Researcher: The target is a baseplate protein J-like domain-containing protein from Methylobacterium.

Target sequence: MRVTVLTPPAALFNVPDAKLQAPVLAEADDLRVAGLLAAAQSRIERSWIGRAFGAQTLEARLDSFDEREIALPWPPLRSVASIVYVNDAGEEQTVDPASYFVFGIGTTGGSVAPIGGRWPSTPRRPEAIRIRYEAGYDDGDPELGTVRQAVLLMATQLHGLTAQDLSLRSESIEGVGETQWTVSDTASRLIMSAADDLLRDFVVWSC

Starting minibinder sequence: SEPDAIIAFINRYERILTEAGANDAGSLTELLALLRVAIRELEKFELTPEQQAELERFKRLAAQVERRLREMAQ

This is the structural model for those sequences.
């Protein structure tokens, strides 16, 4: 199964609010801050947690209907827009929405399964099936508050905290570069650990 | 030293928030998360009396921030 993003995720943190809450970002221009926030959100969603936090539209592509129940990645599932497949004659067909169940909306797992039988017949071909679905949290969901703060902390780390940004007194003309590296390493580790602590309750465990 | 670097970072971060007047729940949540990590890391070291005093101050500050966040959630 291959999944692509059709509509980019809703940003969890806007630039004006980020600059107000993270003064170290206020010195950067808005375009850079927006890029840092988007990169931080993408890393948290795709690499660390495996959830769609910002509302987004996704497309899963499969070679065949091997399983009766098809799990959709990037929880939480909000809705299934369409299931399209190529029939044995090579023609695209849309599965009747009334012919399948959608399970686990809003949970850590979402899936689809046919109501009273099997999925339609399809040749086994690369990407014979496309499932379009929406995933993510409601914008006002209180659980997003801690995720937003983790995104902000991560954007700060991606910005590259320096001794100058933090006004640390370890700076000297002769050793500026070396001093900044030492402080930046410590700051980076603390920020990453704090972000991880904030995200702990959202980690999807596969046991 | 690593304990001094941790202490300097937290002290500077706290000062930046104070100078910016950043007392909202988001800023305090970030400060609390950073304080908790710093406390956890400092406790892994054999600290000087001065470093131990900073650790105890961080613990008091974390408790104060946590109380304020609870009050704001009401």
């Amino acid at each position: 199964m291959r999944v692509t993003v059709l509509t980019p995720p809703a940003a969890l943190f806007n630039v004006p609010d980020a600059k107000l809450q993270a003064p170290v970002l206020a010195e950067a221009d808005d375009l850079r801050v927006a890029g840092l926030l988007a990169a931080a959100q993408s890393r948290i969603e795709r690499s660390w947690i495996g959830r769609a936090f910002g509302a987004q539209t996704l497309e899963a592509r499969l070679d065949s209907f091997d399983e009766r129940e098809i799990a959709l990645p990037w929880p939480p599932l909000r809705s299934v827009a369409s299931i399209v497949y190529v029939n044995d004659a090579g023609e695209e067909q849309t599965v009747d929405p009334a012919s399948y169940f959608v399970f686990g909306i809003g949970t850590t797992g979402g899936s689809v399964a046919p109501i009273g039988g099997r999925w339609p017949s399809t040749p086994r071909r690369p990407e014979a099936i496309r499932i379009r679905y929406e995933a993510g949290y409601d914008d006002g969901d209180p659980e997003l508050g801690t995720v937003r703060q983790a995104v902000l902390l991560m954007a700060t780390q991606l910005h590259g905290l320096t001794a100058q940004d933090l006004s640390l007194r370890s700076e000297s003309i002769e050793g500026v570069g070396e001093t900044q590296w030492t402080v930046s390493d410590t700051a980076s580790r603390l920020i990453m650990s704090a972000a991880d602590d904030l995200l702990r309750d959202f980690v999807v465990w596969s046991c | 030293s690593e304990p001094d670097a941790i202490i300097a970072f937290i002290n500077r971060y706290e000062r930046i928030l104070t100078e910016a007047g950043a007392n909202d729940a988001g800023s305090l949540t970030e400060l609390l998360a950073l304080l908790r990590v710093a406390i956890r890391e400092l406790e892994k070291f054999e600290l000087t009396p001065e470093q131990q005093a900073e650790l105890e101050r961080f613990k008091r500050l974390a408790a104060q921030v946590e109380r304020r966040l609870r009050e704001m959630a009401q």

Modeller: All structures and outcomes here are computed predictions, not measurements.

Researcher: With the starting binder as the reference, is Glu2Ile plus Ile16Lys likely to harm binding?

Modeller: Yes, it is predicted to be very harmful. On the binder's first helix, Glu2 hydrogen-bonds to target Thr186 and forms a salt bridge with target Arg189, while Ile16 rests against target Val24. Isoleucine cannot make those polar bonds, and lysine brings charge to a hydrophobic contact. Either could explain why the variant has no reliable placement.

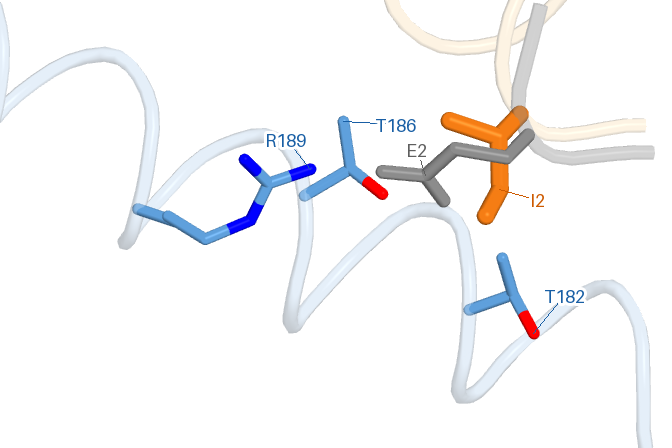
Glu2Ile near target Thr182, Thr186 and Arg189, with the old side chain gray, the new one orange and target residues blue. In every panel, a dashed line is a polar contact in that particular model; only those that persist from model to model count as bonds in the text.

Researcher: Would Arg12Gln with Tyr13Trp tighten or loosen the grip on the target?

Modeller: Neither, by prediction, so the reference stays. Binder position 12 gives up target Leu168, while Trp13 reaches target Leu153 and Thr156, where tyrosine has no lasting contact. Binder Leu34 also loses target Leu190. The gains and losses may cancel.

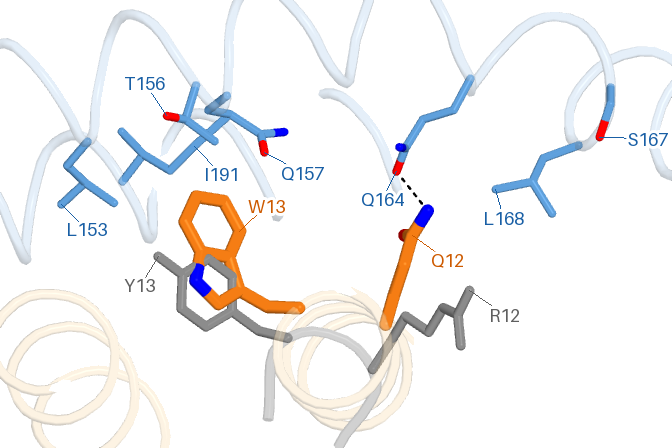
Tyr13Trp and Arg12Gln, with target residues including Leu153, Thr156 and Leu168.

Researcher: Tell me whether the Thr29Ile, Ala38Lys variant gains or loses affinity.

Modeller: It loses a great deal of predicted affinity. On the binder's second helix, Thr29 lies against target Gln149 and Ala38 grazes target Leu190. The new contacts are uncertain, but isoleucine removes a hydroxyl beside a polar residue, and a long, charged lysine may fit poorly near leucine.

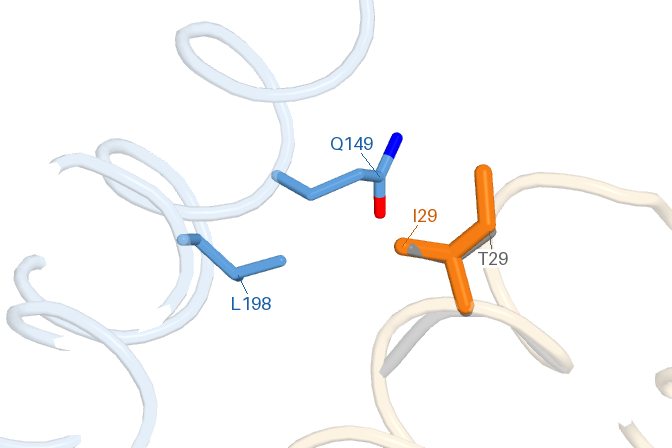
Thr29Ile laid onto the reference's pose, with target Gln149 and Leu198.

Researcher: Does Ala8Leu with Ala33Leu weaken the interaction?

Modeller: Yes, it weakens the modelled interaction, leaving the binder's position uncertain. Binder Ala8 has no regular partner, whereas Ala33 sits against target Ala194 and Leu198. Leucine may be too bulky there, though its effect cannot be separated from the substitution at position 8.

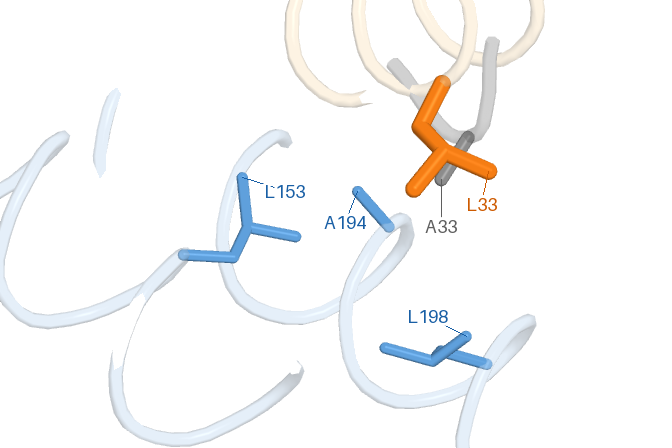
Ala33Leu beside target Leu153, Ala194 and Leu198.

Researcher: Label the Ala8Ser, Phe9Gln variant as gain, loss or neutral for binding.

Modeller: A large predicted loss. Binder Phe9 lies on a hydrophobic patch formed by target Ala187, Leu190 and Ile191. No dependable complex emerges for the variant, plausibly because a polar amide covers that patch poorly compared with an aromatic ring. Serine may also make the first helix less stable.

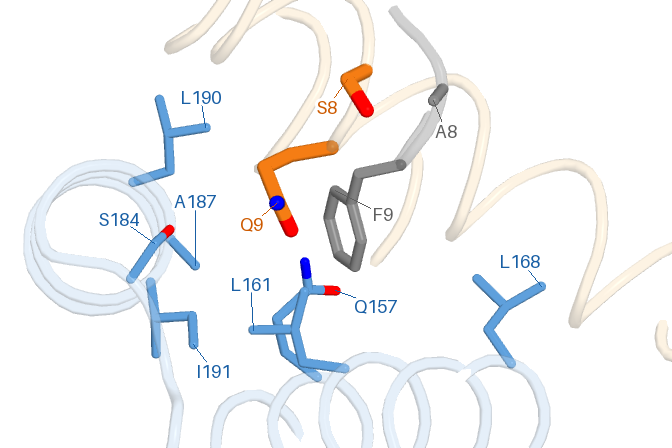
Phe9Gln and Ala8Ser, with target residues including Ala187, Leu190 and Ile191.

Researcher: Is Arg12Asn with Ala33Met likely to be harmful?

Modeller: Yes, harm is expected. Binder Asn12 lacks arginine's contact with target Leu168, and Met33 keeps target Leu198 but loses Ala194. Binder Tyr13 gains target Gln157, yet binder Phe9, Ala20 and Leu34 part from target Ile191, Pro23 and Leu190, respectively. The longer methionine may be nudging the helices out of place.

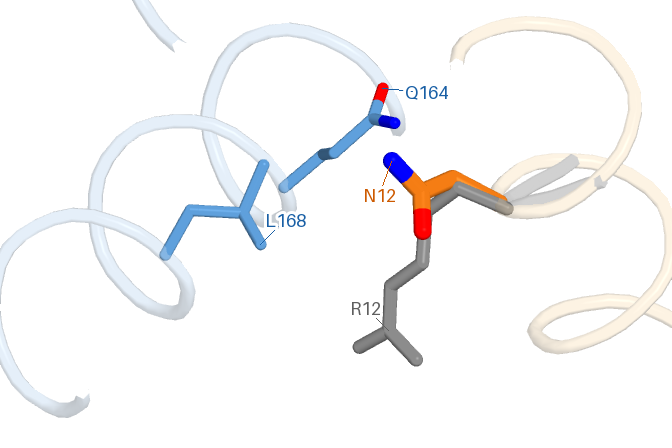
Arg12Asn near target Gln164 and Leu168, with the old binder laid onto the new pose.

Researcher: Would Glu30Ala with Arg40Pro tighten or loosen the grip?

Modeller: Loosen it sharply, in the prediction, with no clear bound arrangement. In the reference, binder Glu30 leans on target Leu152 and Leu153, and Arg40 forms a salt bridge with target Asp197. Alanine offers less packing surface, while proline removes the charge and probably disrupts the second helix.

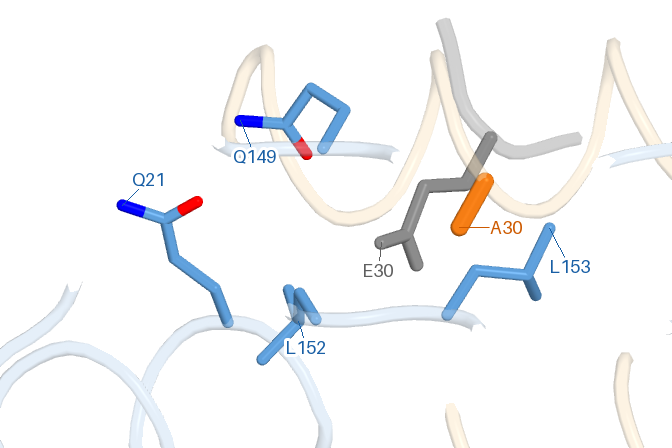
Glu30Ala with target Gln21, Gln149, Leu152 and Leu153.

Researcher: Does the Arg12Ile, Asp24Ala variant gain or lose affinity?

Modeller: It gains predicted affinity and becomes the reference. Binder Ile12 trades target Leu168 for Arg169 and Ile173. In the binder's loop, Asp24 only brushes target Gln21, and alanine makes no consistent contact. Binder Ser1 gains a backbone hydrogen bond to target Glu178, and binder Asp4 meets target Val176, though it also nears the like-charged Glu178. Binder Glu2 loses its hydrogen bond to target Thr186. Hydrophobic packing at position 12 may help, but either substitution could be responsible.

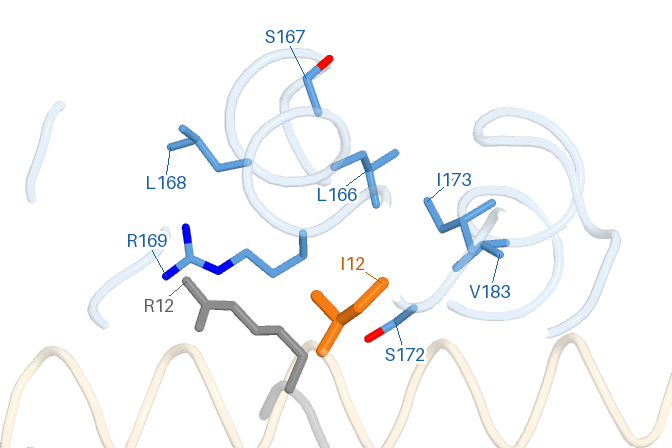
Arg12Ile among target residues including Leu166, Leu168, Arg169 and Ile173.

Researcher: Does Phe9Leu with Ala33Ser weaken the interaction?

Modeller: Yes, the computed interaction weakens greatly, and the new contacts cannot be trusted. In this reference, binder Phe9 spans target Leu161, Ala187, Leu190 and Ile191, and Ala33 touches target Leu198. Leucine may be too small to replace the ring, and serine puts a hydroxyl against a nonpolar surface.

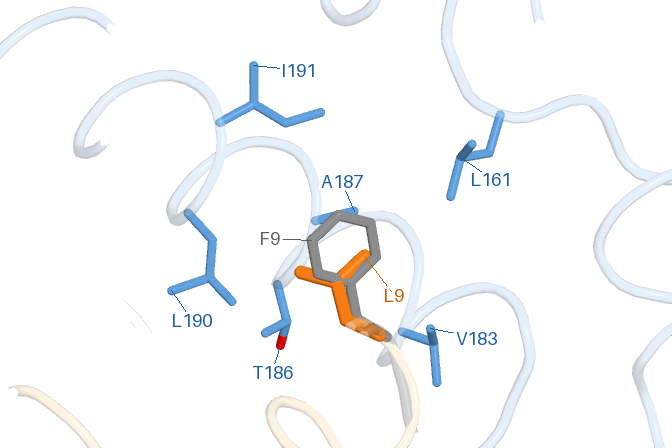
Phe9Leu laid onto the reference's pose, near target Leu161, Ala187, Leu190 and Ile191.

Researcher: Is Ser1Glu with Glu41Pro a gain, a loss or neutral?

Modeller: A heavy predicted loss, without a settled placement. Binder Ser1 bonds to target Glu178 through the backbone, so glutamate there could bring like charges together. Binder Glu41 hardly reaches target Leu190, but proline could distort the second helix even from the edge of the interface.

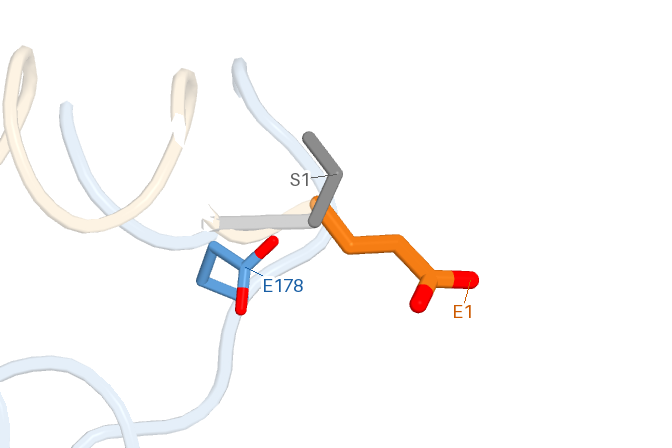
Ser1Glu laid onto the reference's pose, beside target Glu178.

Researcher: Is Ile6Val with Phe9Leu likely to harm binding?

Modeller: Yes, severely, according to the prediction. Binder Ile6 and Phe9 both cover target Leu190, and shrinking them leaves no convincing complex. Both variants containing Leu9 fare badly, suggesting that this patch needs size as well as hydrophobicity, although neither isolates that substitution.

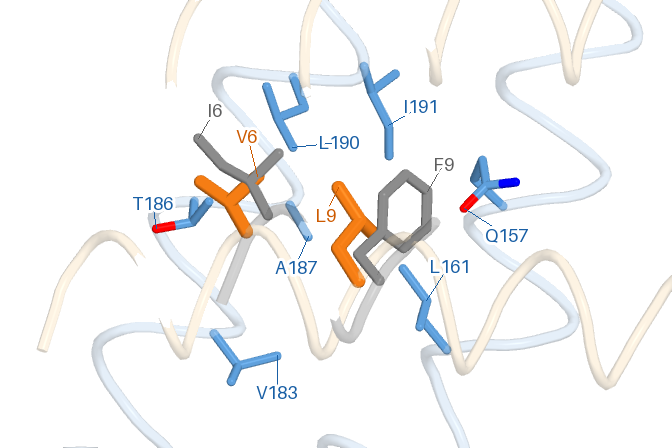
Phe9Leu and Ile6Val, with target residues including Leu161, Leu190 and Ile191.

Researcher: Would Tyr13Trp with Glu30Arg tighten or loosen the grip?

Modeller: Tighten it, as modelled, and both substitutions enter the reference. Binder Trp13 again reaches target Leu153 and Thr156, which tyrosine does not. Binder Arg30 keeps the packing against target Leu152 and Leu153 and adds hydrogen bonds to target Gln149 and Gln21, including the latter's backbone. Binder Ile12 picks up target Leu166, while the contacts with target Glu178 disappear. Tryptophan's larger ring and arginine's hydrogen-bond donors may both contribute.

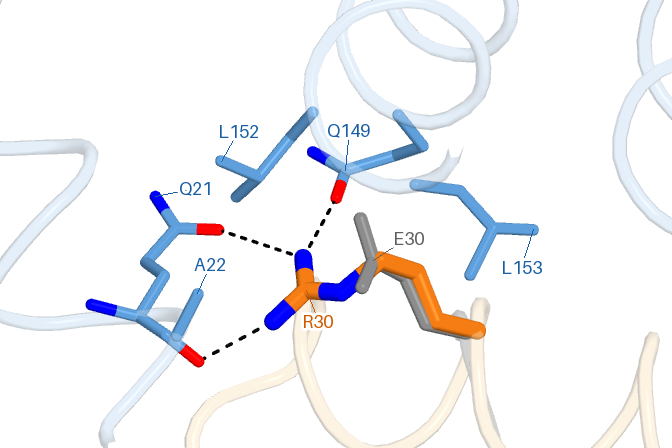
Glu30Arg near target Gln21, Gln149, Leu152 and Leu153.

Researcher: Tell me whether the Trp13Tyr, Arg30Ile variant gains or loses affinity.

Modeller: It loses predicted affinity. Binder Tyr13 lets go of target Leu153 and Thr156. Binder Ile30 retains only target Leu152, and its side chain cannot hydrogen-bond to the glutamines. A new contact between binder Leu17 and target Pro23 apparently does not compensate.

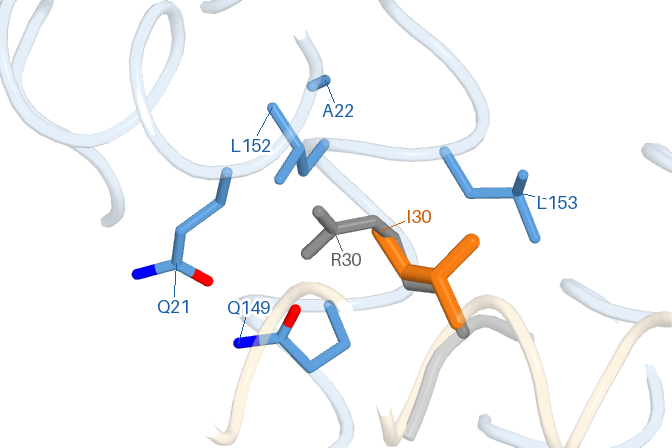
Arg30Ile near target Gln21, Gln149, Leu152 and Leu153.

Researcher: Does Ala33Gly with Val37Gly weaken the interaction?

Modeller: Yes, a drastic weakening is predicted, with no well-defined docking. Binder Ala33 fits against target Ala194 and Leu198, and Val37 against target Leu190, Ser193 and Ala194. Glycines remove those side chains and probably make the second helix floppier.

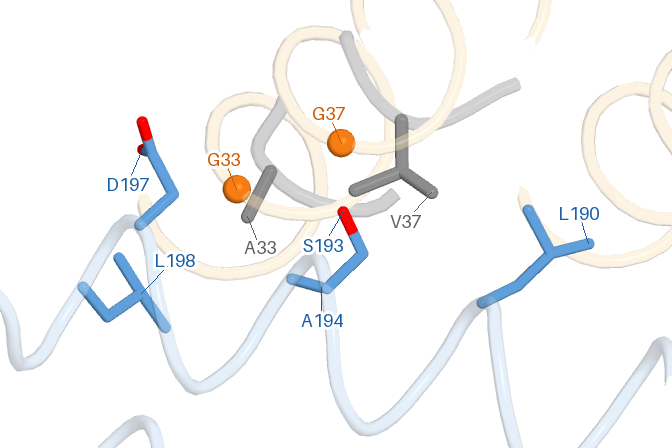
Val37Gly and Ala33Gly facing target Leu190, Ser193, Ala194, Asp197 and Leu198.

Researcher: Label the Ile12Val, Arg30Asn variant as gain, loss or neutral.

Modeller: A predicted gain, making it the reference. Binder Val12 keeps the contact with target Leu166. Binder Asn30 gives up target Gln21 and Leu152 but still hydrogen-bonds to target Gln149 and touches Leu153. Binder Gly26 adds a backbone hydrogen bond to that same glutamine, and binder Leu17 meets target Pro23, though binder Leu34 loses target Leu190. The shorter side chains may let the helices settle more favorably.

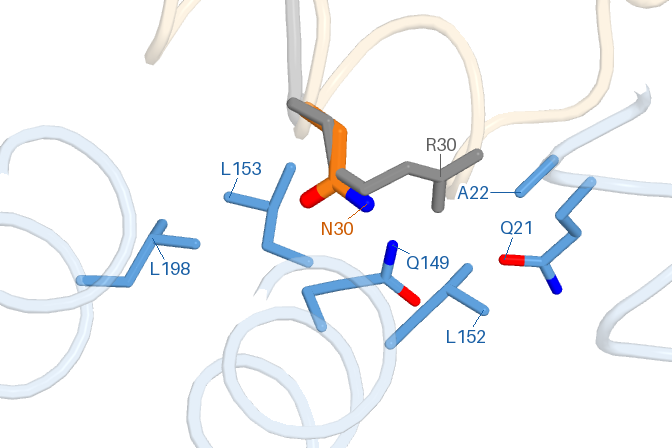
Arg30Asn with target residues including Gln21, Gln149 and Leu153.

Researcher: Is Asn30Arg with Val37Ala likely to be harmful?

Modeller: Yes, it is expected to be very harmful. Binder Arg30 regains its bonds to target Gln21, but Ala37 holds only target Ser193, losing Leu190 and Ala194. Binder Trp13 loses target Thr156, and binder Leu17 and Ala22 leave target Pro23. New contacts from binder Ile6 to target Thr186 and binder Arg40 to target Ser193 do not rescue it. Since an earlier reference accommodates Arg30, the lost valine packing is a plausible cause, though undoing Asn30 may add to it.

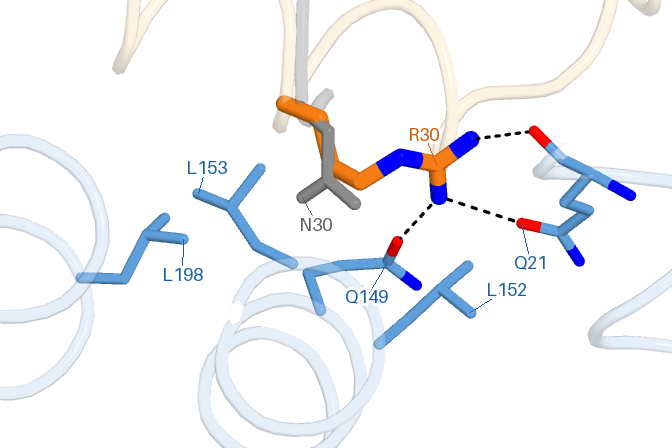
Asn30Arg with target residues including Gln21, Gln149 and Leu152.

Researcher: Which design is best overall?

Modeller: The one carrying Arg12Val, Tyr13Trp, Asp24Ala and Glu30Asn relative to the start. It is predicted to bind far better, with a confidently modelled interface.

Final sequence: SEPDAIIAFINVWERILTEAGANAAGSLTNLLALLRVAIRELEKFELTPEQQAELERFKRLAAQVERRLREMAQ

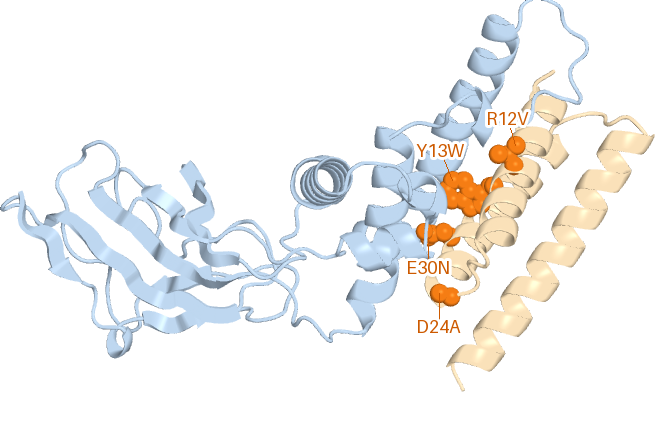
The final complex, with the target pale blue, the binder pale orange and side chains that differ from the start as orange spheres.

Researcher: What does this target want from a binder?

Modeller: The predictions favor hydrophobic cover for the target helix running through Ala187, Leu190, Ile191, Ala194 and Leu198. The binder supplies it with aromatic Phe9, aliphatic Ile6, Leu34 and Val37, and a small Ala33. They also favor a branched hydrophobic residue at binder position 12 near target Leu166, tryptophan at 13 against target Leu153 and Thr156, and a compact hydrogen-bonding residue at 30 for target Gln149. Around these, binder Ile16 covers target Pro23 and Val24, while binder Glu2 and Arg40 pair with target Arg189 and Asp197.

Because the substitutions come in pairs, each preference is an inference. The predictions disfavor variants that shrink binder positions 6, 9 or 37, replace Ala33 with something bulkier or polar, put lysine beside hydrophobic contacts, remove the salt bridges, or introduce proline or glycine along the second helix.